# Substitutions in a minibinder against a bacterial HD domain-containing protein

Target, an HD domain-containing protein: MYCNLIAKELKLDKDFIKKITLASPLHDVGKIGIPDNILLKPGKLTKEEFEIMKTHTLIGAKILDNSKQDLIKFAKEIALYHHEKYNGNGYPYNLKGEEIPLSARIVAIADVFDALTSKRPYKDPYPIPDTINIIKQEANQHFDPEITNIFLKNIKDIVEIRYLLA

Starting binder: QRSRARKEERMRLIKALIELIELEFDIVDSKGPDSEEAKKRLRKLQAKLERFEEDIERGRPTSEGLKEKLQEVLEVFEEVDEELQ

Modelled complex:
């Protein structure tokens, strides 16, 4: 739902908006391949455990590589690249700036907002103002600055989506 | 809390797989009347995963069962893609 709003406000074409809306929920499908003792661990992962966790991007891409359907290819792109950072310090390939597919740049900010604001079994959600501040600080670093600007400009609608999902 | 966390994560993943099947079905359906056998396969697969979803809701299946379902999804998708070439 966040990706749909961001894509609409970026004035992307209807085919792109449809694809990102339908495909973005699949970005973490590769977690099926992560051992339960890492995936479900309460608290912080060790450095070694995090290296294993990062492979969900590669596993997800492999899972989604088995179809020639355009929508599944779109989902593969998101799964593979949604942890790349605009500054080049992400994973798995350290892609920088617009080397990162637009789809993945949109999902990256939506994924972080969702992760910070959602209650998890071992973590309380961040307050919305703290989450907004984190996202502002990560403009041009973690996130595409244009997409960050659109996200923040529409924060009122994004917060409404968050409460509907709660 | 670990049991609840395991259930919630598995439910999220199985729901993502069901959405993936629904997406593939819509794509195949849009290809016209030559897609009827492919649609039948996808509906059968969807029914299997919905039954598996019910089992997860009840706290029954292991992570091994979920990985097996994923492999079946990928195999069916590959077969469907080949039929529609």
């Amino acid at each position: 739902m966040y990706c749909n709003l961001i894509a609409k406000e970026l004035k992307l074409d209807k085919d792109f908006i449809k694809k990102i809306t339908l495909a973005s929920p699949l970005h973490d499908v590769g977690k099926i391949g992560i051992p339960d003792n890492i995936l479900l661990k309460p608290g912080k992962l060790t450095k070694e455990e995090f290296e294993i966790m990062k492979t969900h991007t590669l596993i997800g891409a492999k899972i989604l590589d088995n179809s020639k359907q355009d929508l599944i290819k779109f989902a593969k792109e998101i799964a593979l690249y949604h942890h790349e950072k605009y500054n080049g310090n992400g994973y798995p390939y350290n892609l920088k700036g617009e080397e990162i597919p637009l789809s993945a740049r949109i999902v990256a900010i939506a994924d972080v907002f969702d992760a910070l604001t959602s209650k998890r079994p071992y973590k309380d959600p961040y307050p919305i103002p703290d989450t907004i501040n984190i996202i502002k600080q990560e403009a041009n670093q973690h996130f595409d600055p244009e997409i960050t600007n659109i996200f923040l400009k529409n924060i009122k609608d994004i917060v409404e989506i968050r409460y509907l999902l709660a | 809390q670990r049991s609840r966390a395991r259930k919630e994560e598995r439910m999220r993943l199985i729901k993502a797989l069901i959405e993936l099947i629904e997406l593939e079905f819509d794509i195949v359906d849009s290809k016209g009347p030559d897609s009827e056998e492919a649609k039948k396969r996808l509906r059968k697969l969807q029914a299997k995963l919905e039954r598996f979803e019910e089992d997860i809701e009840r706290g029954r299946p292991t992570s091994e069962g979920l990985k097996e379902k994923l492999q079946e999804v990928l195999e069916v998708f590959e077969e469907v893609d080949e039929e529609l070439q």

All structures and binding outcomes here were computed, not measured.

## Round 1: L13Q

L13Q was predicted to stabilize the complex and entered the baseline. In the binder's first helix, Leu13 had rested against target Lys31 and Ile32. Glutamine kept the Ile32 contact and hydrogen-bonded to the Lys31 backbone, probably providing a directional anchor that leucine could not. Binder Glu24 also gained a hydrogen bond to target Ser67.

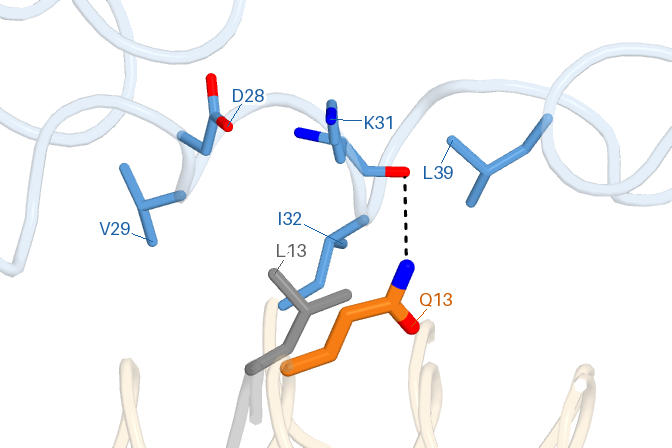
L13Q near target Lys31 and Ile32, with the old side chain gray, the new one orange and target residues blue. These views use one predicted model apiece and draw its polar contacts as dashes; the description keeps to bonds found in a majority of the models.

## Round 2: L23I

L23I left predicted affinity about the same, so the baseline kept leucine. This first-helix side chain still met target Leu71 but exchanged Ile72 for Leu26, apparently an even trade of hydrophobic partners.

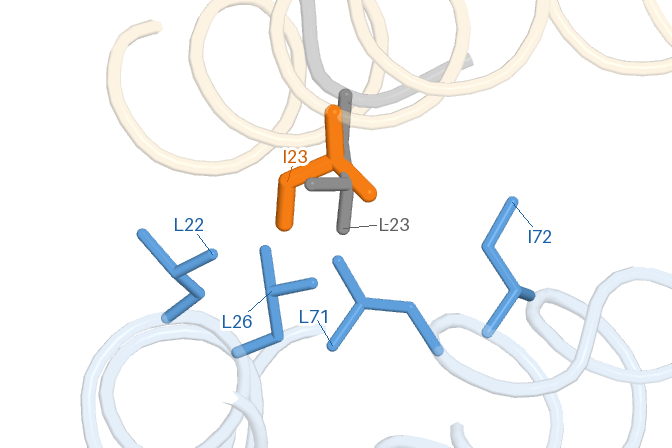
L23I among target Leu26, Leu71 and Ile72.

## Round 3: A16T

With A16T, the modelled interface improved, and threonine was carried forward. Ala16, in the binder's first helix, had only grazed target Leu26 and Val29. The larger threonine packed against both, suggesting that it filled spare room. Binder Leu23 also reached target Leu26.

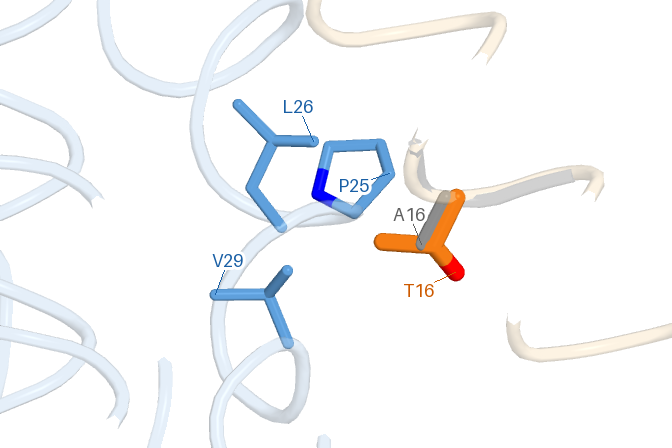
A16T beside target Leu26 and Val29.

## Round 4: L66F

L66F brought a predicted loss and was dropped. Both side chains met target Ile32 from the binder's third helix, but binder Leu23 lost target Leu26, and binder Glu24 lost its bond to target Ser67. The bulkier ring may have shifted how the binder sat.

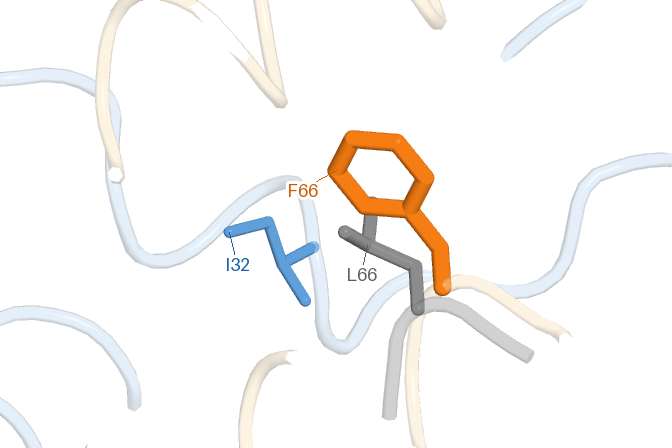
L66F next to target Ile32.

## Round 5: K67V

K67V was predicted to be severely damaging and was discarded. Binder Lys67 had scarcely reached target Ile32, and the variant could not be placed reliably, so contacts offered no explanation. Valine's low helix propensity may have unsettled the third helix.

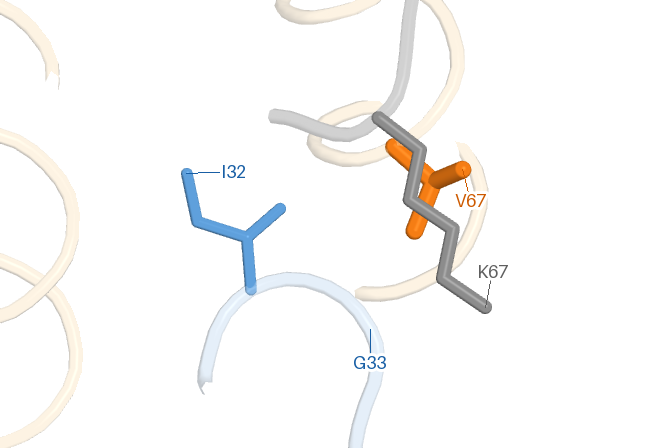
K67V laid onto the baseline pose, near target Ile32 and Gly33.

## Round 6: E9L

Predicted affinity decreased with E9L, and glutamate stayed. Either residue packed against target Leu39 and Leu40 from the first helix, although binder Leu23 lost target Leu26 in the variant. Hydrophobic neighbours were evidently not enough to make a hydrophobic side chain preferable.

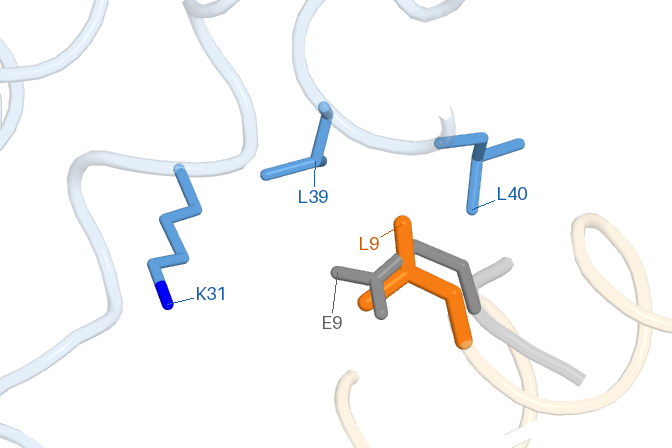
E9L with target Lys31, Leu39 and Leu40.

## Round 7: S63K

S63K produced a predicted gain and joined the baseline. Ser63, in the binder's third helix, had lacked a steady partner on the target. Lysine formed a salt bridge with target Asp36 and a hydrogen bond to the Ile34 backbone. Its length and positive charge probably let it use polar groups beyond serine's reach.

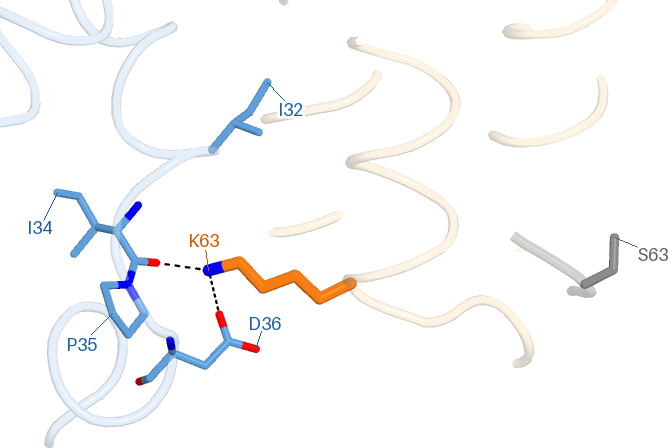
S63K near target Ile34 and Asp36, with the previous binder laid onto the new pose.

## Round 8: Q13T

The modelled interface deteriorated sharply with Q13T, so glutamine remained. Threonine lost both the bond to the target's Lys31 backbone and the packing against Ile32, while binder Arg12 came near the like-charged target Arg120. Considered alongside the original leucine, this suggested that the position needed both polarity and reach.

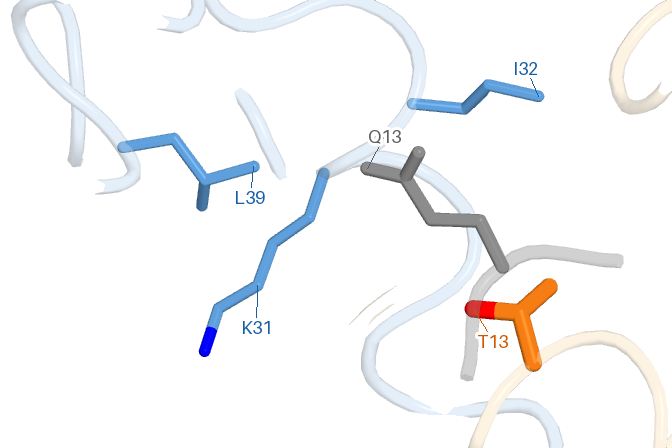
Q13T beside target Lys31 and Ile32.

## Round 9: A5K+I27V+K31E+L70A

A5K+I27V+K31E+L70A was predicted to destabilize the complex greatly, and the baseline stood. Binder Ala5 and Lys31 had made only marginal contacts, whereas binder Ile27 had met target Gln69, Leu71 and Ile72, and binder Leu70 had met target Ile32 and Ile63. Shrinking those two hydrophobic residues was a plausible cause, but no dependable pose emerged and no substitution was isolated.

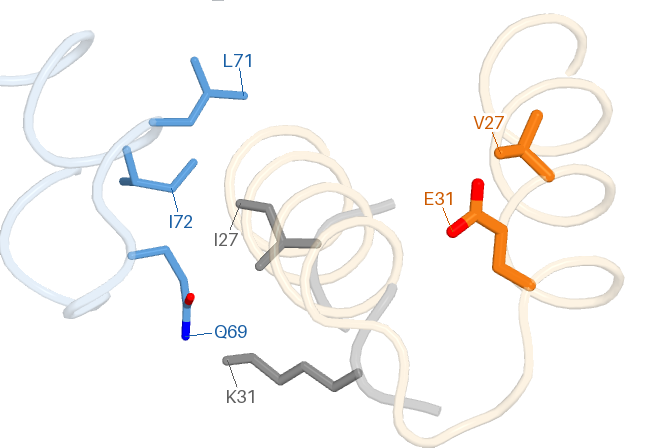
I27V and K31E laid onto the baseline pose, near target Gln69, Leu71 and Ile72.

## Round 10: D81W

D81W caused a large predicted loss and was set aside. In the binder's third helix, Asp81 had skimmed the polar target stretch from Asn66 to Gln69. A bulky aromatic ring may have suited this edge poorly, although the variant's placement was too uncertain to tell.

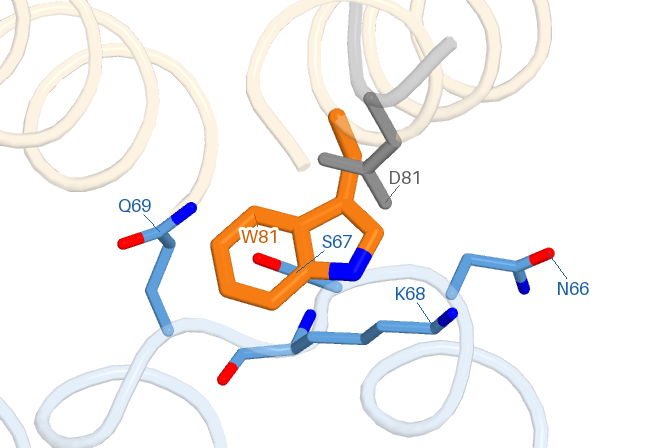
D81W laid onto the baseline pose, beside target Asn66 through Gln69.

## Round 11: R6K+E9L+L74R+F77Y

Predicted affinity decreased steeply with R6K+E9L+L74R+F77Y, which was not kept. Binder Arg6 and Glu9 had shared target Leu40, binder Leu74 had met target Ile63 and Asn66, and binder Phe77 had brushed the latter. The variant adopted a different pose, with none of the four positions in steady contact. Putting a charge against target Ile63 may have contributed, but E9L had already been unfavorable alone.

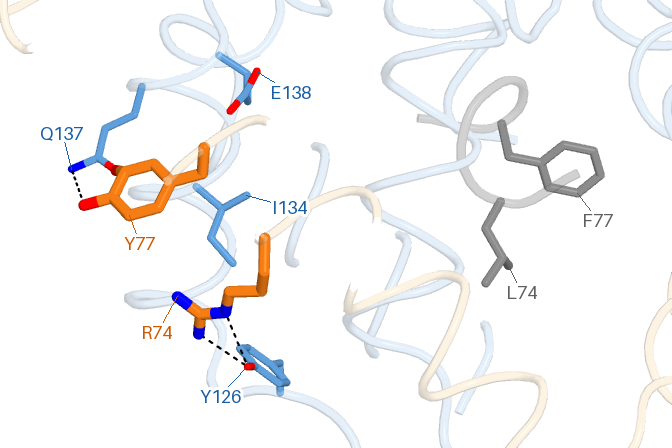
L74R and F77Y near target Tyr126, Ile134, Gln137 and Glu138, with the previous binder laid onto the new pose.

## Round 12: Q1M

Q1M was predicted to be advantageous and became part of the baseline. Neither residue held a steady target contact from the binder's N-terminal loop, and binder Leu17 and Glu24 lost their respective contacts with target Ile32 and Ser67. The contacts did not explain the gain.

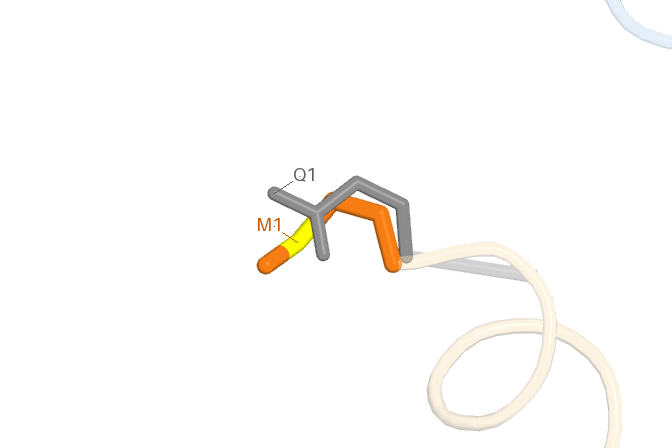
Q1M, with no target residue close enough to draw.

## Round 13: I27L

I27L led to a heavy predicted loss, leaving isoleucine in place. At this first-helix position, leucine retained target Gln69 but lost Leu71 and Ile72. Isoleucine's branching seemed to fit that hydrophobic pair better, and packing regained by binder Leu17 and Leu74 did not compensate.

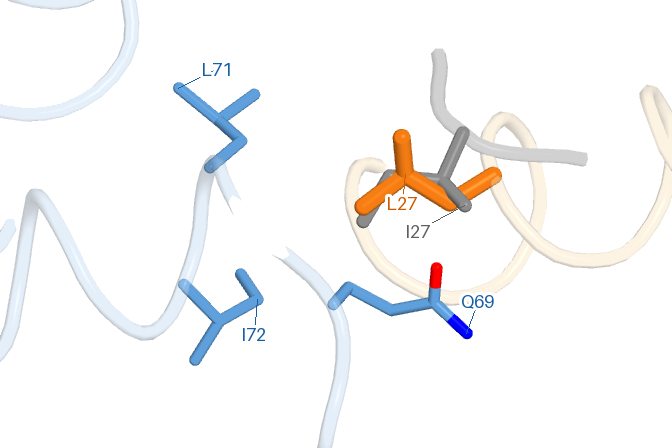
I27L with target Gln69, Leu71 and Ile72.

## Round 14: R2H+E9I+I27L+L66F

R2H+E9I+I27L+L66F was predicted to be highly damaging and was rejected. Binder His2 gained target Pro42 and a hydrogen bond to Tyr122, binder Ile9 added target Pro121, and binder Leu27 and Phe66 kept their predecessors' partners. However, binder Lys63 lost its bonds to target Ile34 and Asp36. That may have outweighed the additions, though I27L and L66F had each been unfavorable alone.

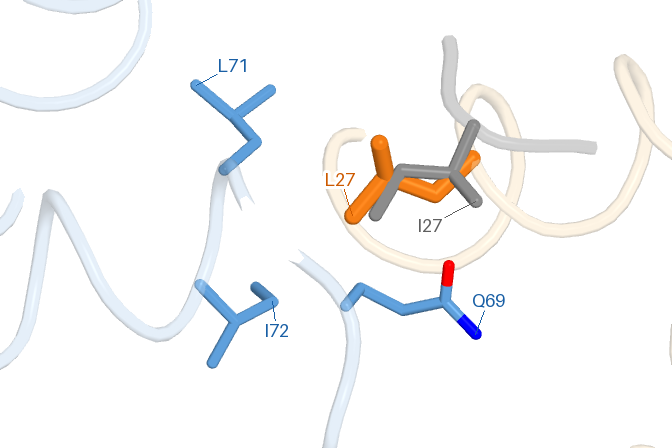
I27L within the combined variant, near target Gln69, Leu71 and Ile72.

## Round 15: E9I

With E9I, the modelled interface deteriorated, and the baseline was unchanged. Isoleucine preserved the packing against target Leu39 and Leu40. Elsewhere, binder Leu70 lost target Ile32 while other contacts returned, a mixed picture. Since leucine had also fared worse here, glutamate's charge or flexibility probably mattered.

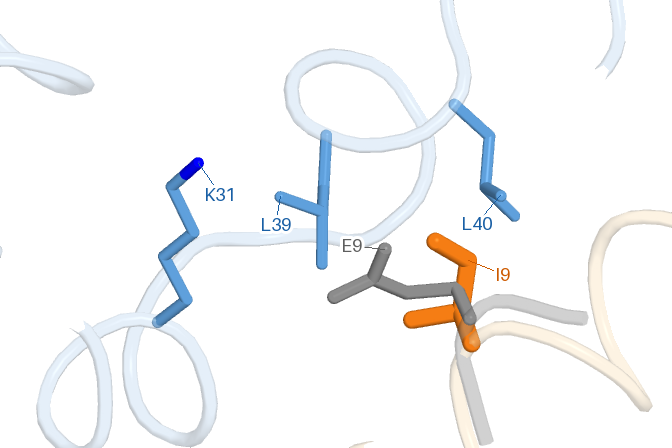
E9I beside target Lys31, Leu39 and Leu40.

## Round 16: R10P

R10P was predicted to destabilize the complex severely and went no further. It removed the salt bridge from binder Arg10 to target Asp36, and binder Arg6 and Leu66 lost their packing. Proline, which lacks a backbone amide hydrogen, may also have distorted the first helix.

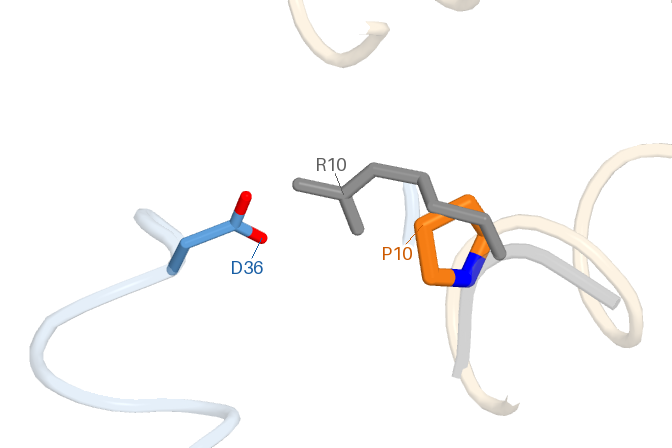
R10P near target Asp36.

## Round 17: R2S+R6Q+I14L+E19Y

Predicted affinity increased with R2S+R6Q+I14L+E19Y, and all four were kept. In the binder's first helix, Glu19 had met only target Pro25. Tyrosine spread across target Leu22, Pro25 and Leu26 and hydrogen-bonded to the Leu22 backbone. Binder Ser2 made a backbone hydrogen bond to target Tyr122, which arginine had only brushed. Binder Gln6 retained target Leu40, and position 14 still lacked steady contact. Tyrosine plausibly suited its hydrophobic patch, but its contribution was not isolated.

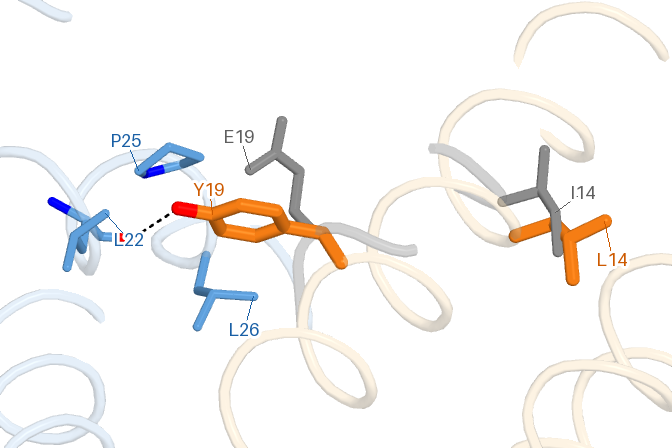
E19Y and I14L, with target Leu22, Pro25 and Leu26.

## The resulting design

The best design carried Q1M+R2S+R6Q+L13Q+I14L+A16T+E19Y+S63K. Its interface was confidently modelled and represented a large predicted gain over the start. Binder Met1 now lay against target Asn37 and Leu40.

Final binder: MSSRAQKEERMRQLKTLIYLIELEFDIVDSKGPDSEEAKKRLRKLQAKLERFEEDIERGRPTKEGLKEKLQEVLEVFEEVDEELQ

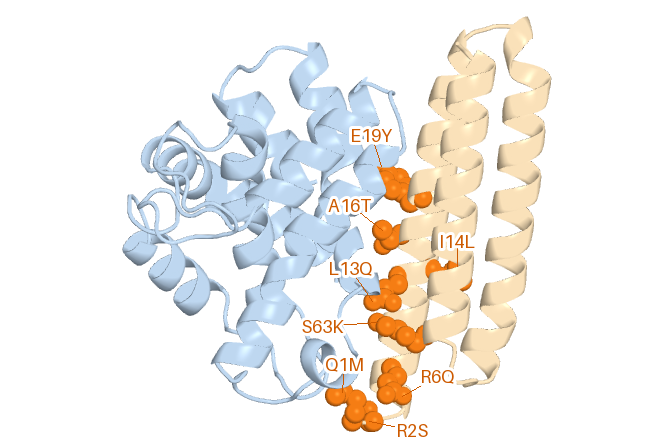
The final complex, with the target pale blue, the binder pale orange and substituted side chains as orange spheres.

## What this target wants from a binder

The predictions favored closely fitted hydrophobic packing from two helices. Binder Leu20, Leu23 and Ile27 covered the target surface around Leu26, Leu71 and Ile72, while binder Leu66, Leu70 and Leu74 covered target Ile32 and Ile63. Threonine at binder position 16, and possibly tyrosine at 19, usefully extended this packing.

They also favored long polar side chains: binder Gln13 for the target's Lys31 backbone, binder Arg10 and Lys63 for target Asp36, and binder Glu9 beside target Leu39 and Leu40.

On the binder, the predictions argued against aliphatic replacements at 9, proline at 10, a shorter side chain at 13, altered branching at 27, valine at 67, and bulky aromatic rings at 66 or 81.